# Fitting a nanobody to an amino acid-binding protein from Persephonella

How can a binder cover a surface that is part oily and part charged? This site, built largely from strands and loops, sets hydrophobic side chains beside acidic ones and exposed backbone. Burying the hydrophobic groups is favorable, but polar groups that lose their water need new partners.

The target, possibly one domain of the Persephonella sp. protein: MSKYFLINAFGKDKPGIVAEVSKVLYENGFNLENSTMSRLADEFTIMLVVQTEKDLVSEDVEKLFSNLKKNLKLNIYVKEVDYRENNDKNDRLYRVVVYGGDKPGIVYKVASLFAKRGINIVDMTTEKVNDLYVLITDIEIPNKVNYDEFKNEIKKLQEDIDVDISCEKVEALEL

The starting nanobody: QVQLQESGGGLVQAGGSLRLSCAASGNTDSIYAMGWYRQAPGKEREFVAAITRRGGAVYADSVKGRFTISRDNAKNTVYLQMNSLKPEDTAVYYCASIYPDYWGQGTQVTVSS

Structures and outcomes here are all computed, with nothing measured in a laboratory. Numbering is sequential along each chain, not by an antibody scheme. Each trial mutates the template, meaning the best design so far.

## Trial 1: Arg53→Ser

Q: Arg53, in the binder's CDR2 loop, only grazes target Asp164. What does serine do here?

A: Computed binding goes down, and the model cannot place the binder reliably. So faint a contact does not explain this, though positive charge may help near an acidic surface.

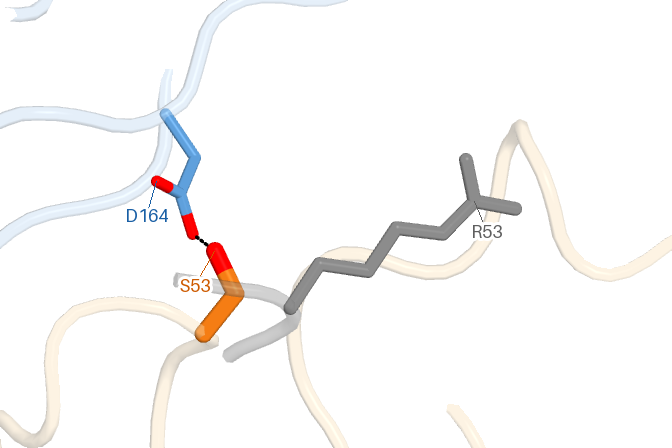
Arg53→Ser beside target Asp164, with the old side chain gray, the new one orange and target residues blue. These views use one predicted model apiece and draw its polar contacts as dashes; the discussion ignores those that don't recur across predictions.

## Trial 2: Thr52→Leu

Q: CDR2's Thr52 hydrogen-bonds to target Asp164. How does leucine compare?

A: Computed binding holds steady, so Thr52 stays. Leucine rests against target Tyr99, Gly100 and Leu132. Binder Arg53 and Arg54 gain hydrogen bonds while Tyr59 loses one, and the exchanges appear to balance.

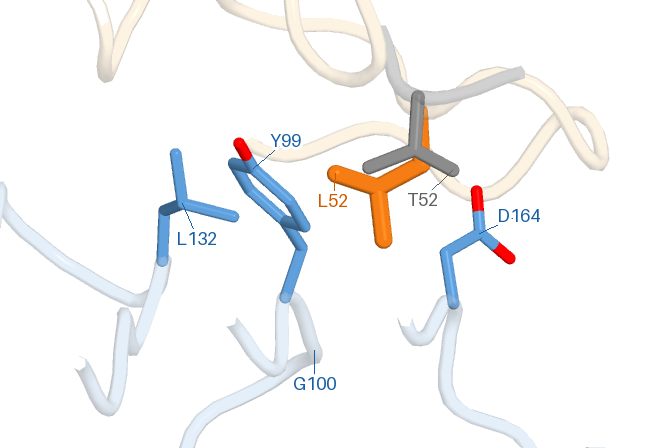
Thr52→Leu with target Tyr99, Gly100, Leu132 and Asp164.

## Trial 3: Tyr99→Phe

Q: The binder's Tyr99, in CDR3, hydrogen-bonds to target Arg95, touches Val97 and Ile136, and bonds through its backbone to the target's own Tyr99. What if its hydroxyl goes?

A: Down goes computed binding, with no dependable binding geometry. Phenylalanine cannot supply the side-chain bond to Arg95, but that alone need not be the cause.

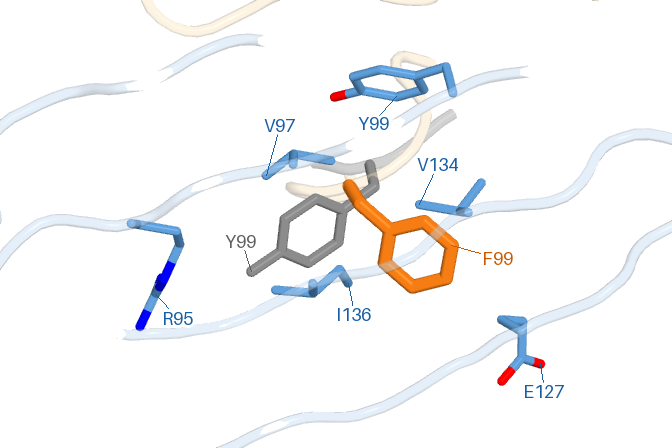
Tyr99→Phe near target Arg95, Val97 and Ile136.

## Trial 4: Arg53→Lys

Q: What happens when lysine replaces Arg53 in its glancing contact with target Asp164?

A: Computed binding is about level, and the template stands. Lysine also just brushes Asp164. Set beside serine, this suggests that length or positive charge matters here.

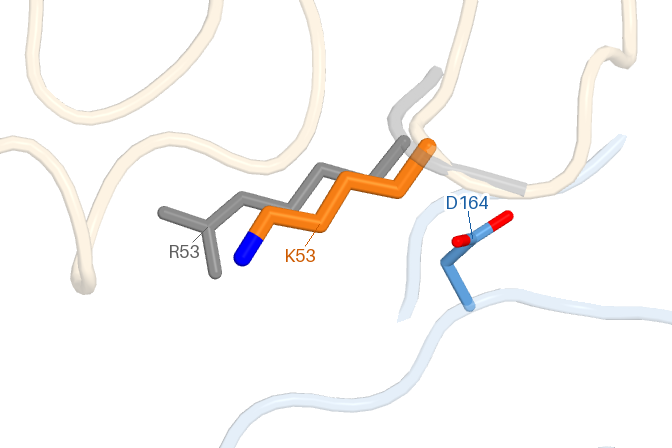
Arg53→Lys beside target Asp164.

## Trial 5: Ala50→Ser/Thr52→Gly/Arg54→Pro

Q: In CDR2, Ala50 skims target Leu132 and Thr52 bonds to Asp164. Arg54 forms a salt bridge with target Asp162 and hydrogen bonds with Val163 and Asp164. What follows from changing all three?

A: Computed binding falls, leaving the placement uncertain. Proline lacks arginine's charge and backbone NH, and glycine may loosen the loop, but no single mutation can be blamed.

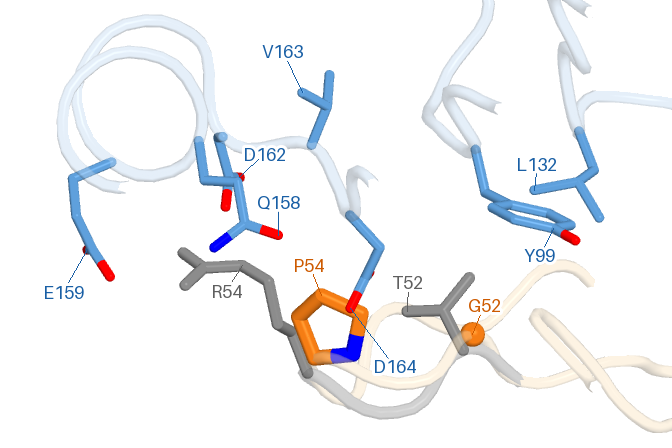
Arg54→Pro and Thr52→Gly laid onto the earlier design's pose, near target Asp162, Val163 and Asp164.

## Trial 6: Ser30→Thr

Q: Ser30, in CDR1, lightly touches target Tyr99 and Glu168. What does an added methyl group do?

A: It leaves computed binding essentially unchanged and is not kept. Threonine leans on Glu168, apparently to little effect.

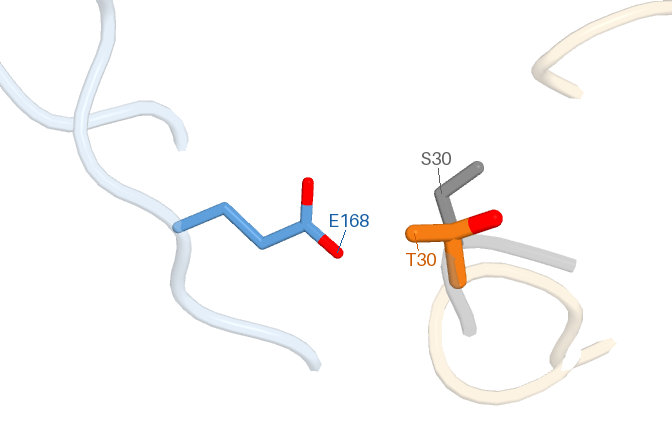
Ser30→Thr beside target Glu168.

## Trial 7: Thr52→Lys/Arg53→Lys/Arg54→Tyr

Q: These binder residues all meet target Asp164, and Arg54 also pairs with Asp162. How does the new combination fare?

A: Computed binding drops, and no trustworthy arrangement emerges. Lys53 alone is tolerated, so suspicion falls on crowding by Lys52, the loss of Arg54's salt bridge, or both.

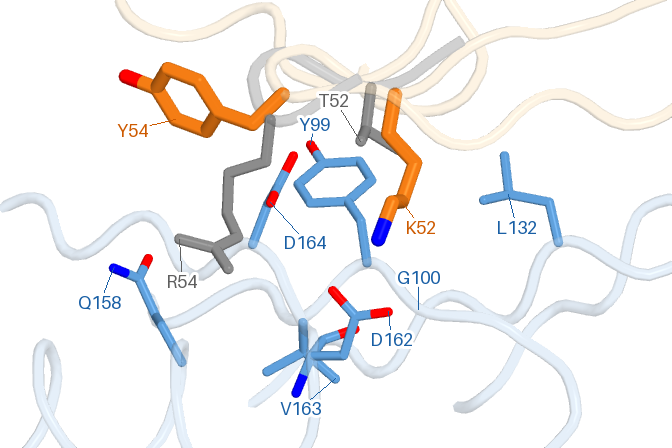
Thr52→Lys and Arg54→Tyr near target Asp162, Val163 and Asp164.

## Trial 8: Tyr32→Ser/Arg54→Lys/Val58→Ile

Q: CDR1's Tyr32 lies against target Tyr99, Ile165 and Ser166. In CDR2, Arg54 engages target Asp162 through Asp164, and Val58 touches Asp131 and Leu132. What is their joint replacement's effect?

A: The result is lower computed binding and an unsettled complex. Lysine keeps arginine's charge but has less hydrogen-bonding capacity, one possible cause among several.

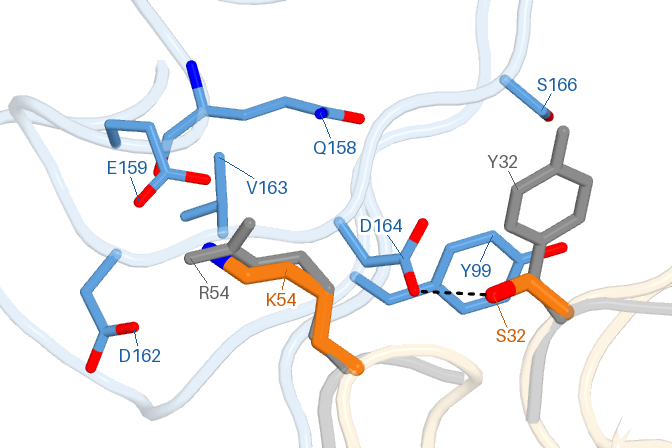
Arg54→Lys and Tyr32→Ser near target Tyr99, Asp162, Asp164 and Ser166.

## Trial 9: Tyr32→Ser

Q: Tyr32 covers target Tyr99, Ile165 and Ser166. What does serine do by itself?

A: Computed binding hardly moves, so the template remains. Serine still touches target Tyr99 and bonds to Asp164, while binder Thr52 loses its bond there. The ring seems dispensable, which implicates Lys54, Ile58 or the combination in trial 8.

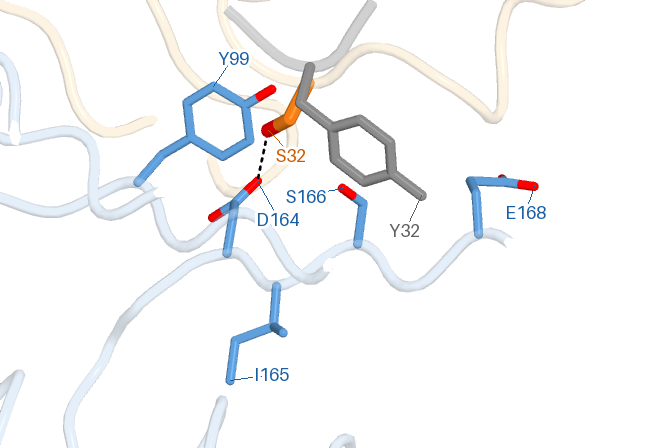
Tyr32→Ser with target Tyr99, Asp164, Ile165 and Ser166.

## Trial 10: Val58→Lys

Q: Val58 sits against target Asp131 and Leu132. How does a long, charged side chain fare?

A: Computed binding declines, and the binder's position becomes doubtful. Despite the nearby aspartate, this spot may suit a compact side chain better.

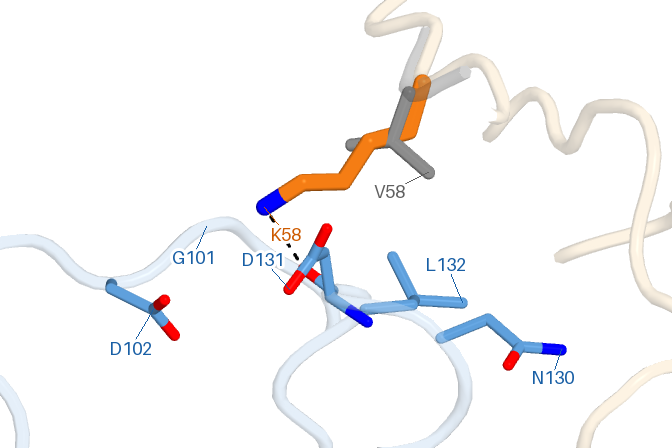
Val58→Lys near target Asn130, Asp131 and Leu132.

## Trial 11: Tyr99→Gln

Q: Binder Tyr99 reaches target Arg95, Val97, Tyr99 and Ile136. What happens with glutamine?

A: No real change in computed binding follows, and tyrosine stays. Glutamine keeps the backbone bond to target Tyr99 and touches Val134 and Ile136, while binder Ile98 loses contact with Leu132. Neither the ring nor the Arg95 bond looks essential, leaving trial 3 unexplained.

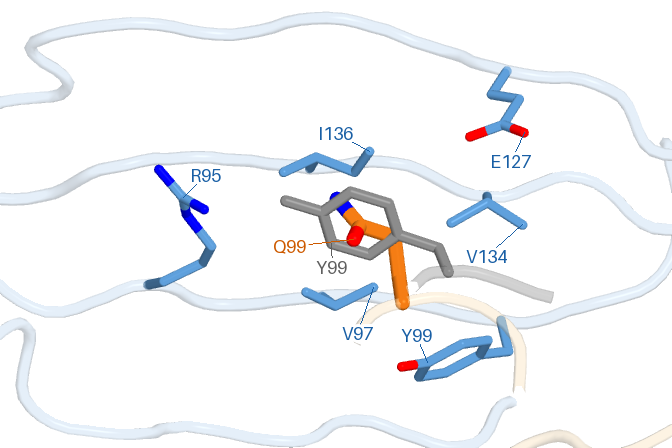
Tyr99→Gln with target Arg95, Tyr99, Val134 and Ile136.

## Trial 12: Gly56→Arg

Q: CDR2's Gly56 has no consistent contact with the target. What does arginine do there?

A: Computed binding goes up, and this becomes the template. Arg56 lies over target Gly100 and Gly101, forms a salt bridge with Asp162 and bonds to its backbone. Binder Arg53 and Ile98 gain backbone hydrogen bonds. Arginine probably fills room left open by the glycines.

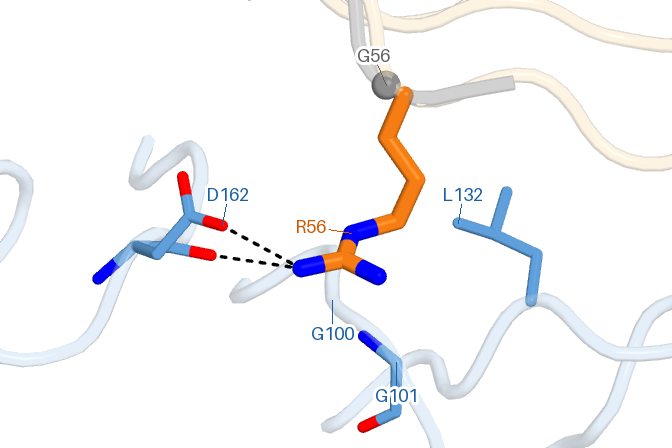
Gly56→Arg with target Gly100, Gly101 and Asp162.

## Trial 13: Tyr99→Phe

Q: In this template, binder Tyr99 touches target Val97 and Ile136 and keeps its backbone bond to Tyr99, without bonding to Arg95. How does phenylalanine fare now?

A: Computed binding stays about the same, and the mutation is set aside. Phenylalanine retains the backbone bond and meets target Glu127, Val134 and Ile136. The contrast with trial 3 suggests that a mutation's cost depends on the surrounding interface.

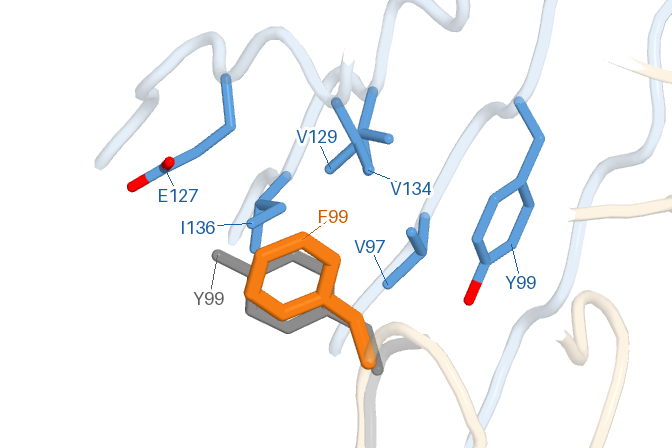
Tyr99→Phe with target Tyr99, Glu127, Val134 and Ile136.

## Trial 14: Tyr32→Asn

Q: Tyr32 still rests on target Tyr99, Ile165 and Ser166. What does a small amide do?

A: Computed binding rises, and Asn32 joins the template. It touches target Tyr99 and hydrogen-bonds to Asp164. Binder Arg54 gains contact with Gln158 but loses a salt bridge to Glu159. Unlike serine earlier, asparagine bonds to Asp164 without displacing Thr52, which may explain the gain, although the templates differ.

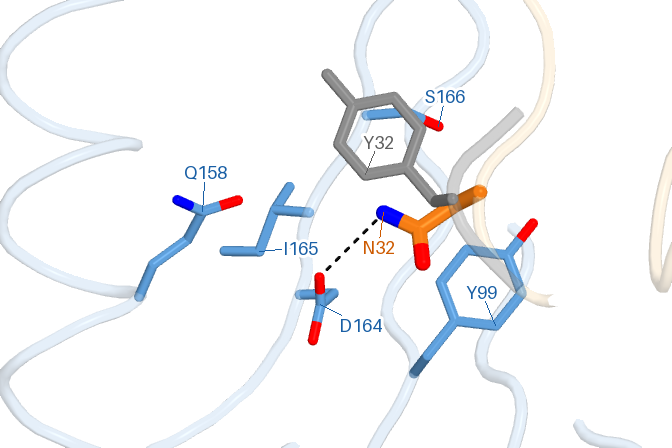
Tyr32→Asn with target Tyr99, Asp164, Ile165 and Ser166.

## Trial 15: Arg56→Tyr/Ala57→Thr/Val58→Thr

Q: Arg56 spans target Gly100, Gly101 and Asp162, Ala57 has no lasting contact, and Val58 touches Asp131 and Leu132. What comes of rewriting this CDR2 stretch?

A: Computed binding climbs, and all three mutations enter the template. Tyr56 covers both glycines and Leu132 and bonds to Asp131's backbone. Thr58 bonds to that backbone and to Asn130, while Thr57 makes no regular contact.

Binder Arg54 regains its salt bridge to target Glu159, but Asn32 and Arg53 lose bonds to Asp164. A closer polar fit to the Asn130–Leu132 stretch plausibly outweighs those losses and that of Arg56's salt bridge, though no mutation is isolated.

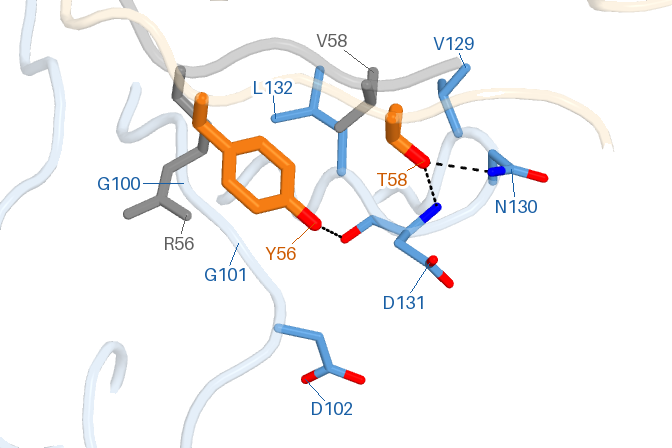
Arg56→Tyr and Val58→Thr with target Gly100, Gly101, Asn130, Asp131 and Leu132.

## Trial 16: Ile98→Thr

Q: CDR3's Ile98 nestles against target Val129 and Leu132. How does a smaller, polar residue compare?

A: Computed binding goes down sharply, so isoleucine stays. Threonine makes a backbone bond to target Tyr99 but loses the contacts with Val129 and Leu132. Leaving this hydrophobic patch poorly covered is the likely cost.

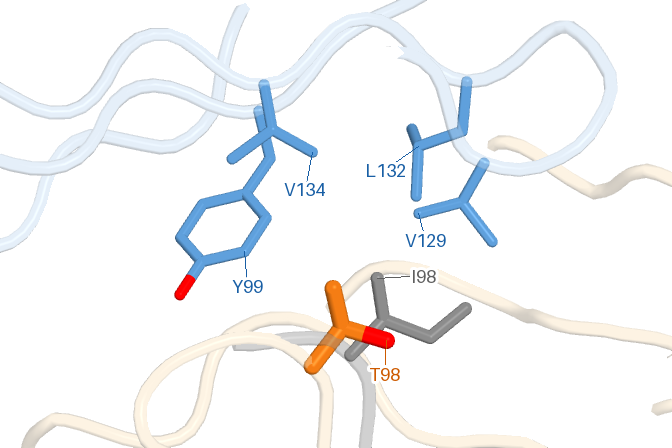
Ile98→Thr with target Tyr99, Val129 and Leu132.

## Trial 17: Asn32→Tyr/Tyr56→Arg/Thr58→Val

Q: Asn32 touches target Tyr99 and Asp164, Tyr56 covers Gly100, Gly101 and Leu132, and Thr58 bonds to Asn130 and Asp131. What if their predecessors return?

A: A large fall in computed binding follows, and the template is kept. Tyr32 and Val58 resume their old contacts. Arg56 pairs with target Asp162 again but sits near the like-charged Lys103. The side-chain bonds to Asn130 and Asp131 vanish, and binder Ile98 slips off Leu132. Thr57 remains, so it is unlikely to explain the earlier gain alone.

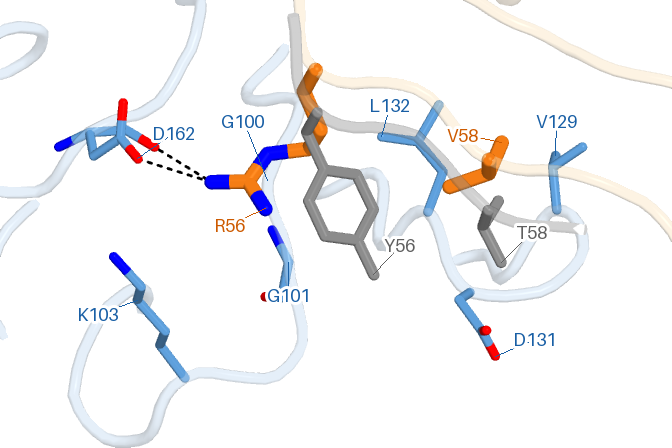
Tyr56→Arg and Thr58→Val with target Lys103, Asp131, Leu132 and Asp162.

## The final design

The best design comes from trial 15 and carries Tyr32→Asn/Gly56→Tyr/Ala57→Thr/Val58→Thr. Its computed binding is far above that of the start, with moderate confidence in the predicted interface.

Its sequence: QVQLQESGGGLVQAGGSLRLSCAASGNTDSINAMGWYRQAPGKEREFVAAITRRGYTTYADSVKGRFTISRDNAKNTVYLQMNSLKPEDTAVYYCASIYPDYWGQGTQVTVSS

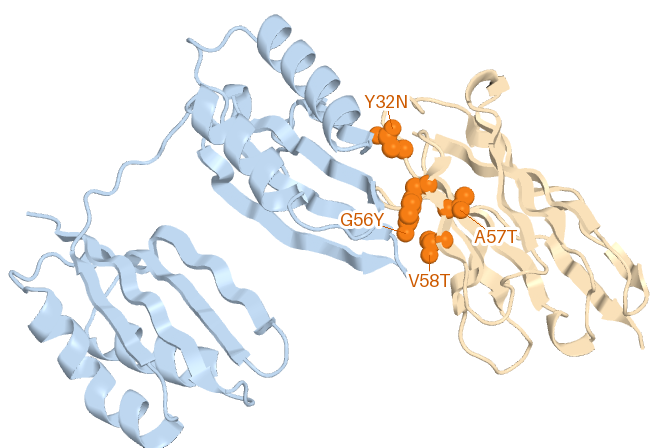
The final complex, with the target pale blue, the binder pale orange and side chains that differ from the start as orange spheres.

## What this target wants

The predictions favor hydrophobic cover for target Val129 and Leu132, supplied chiefly by binder Ile98, with framework Phe47 also touching Val129. They favor Tyr56 over the target's Gly100 and Gly101, together with a compact, hydroxyl-bearing Thr58 bonding to Asn130 and Asp131.

Near the target's acidic Glu159, Asp162 and Asp164, they favor keeping binder Arg54, although it is never mutated alone, along with a long, positive residue at 53 and a small amide at 32. Binder positions 30, 52 and 99 allow some variation, and 99 keeps its backbone bond to target Tyr99 in every well-defined model.

The predictions argue against a small polar residue at binder position 98, serine at 53, lysine at 58 and wholesale replacement of residues 52 to 54.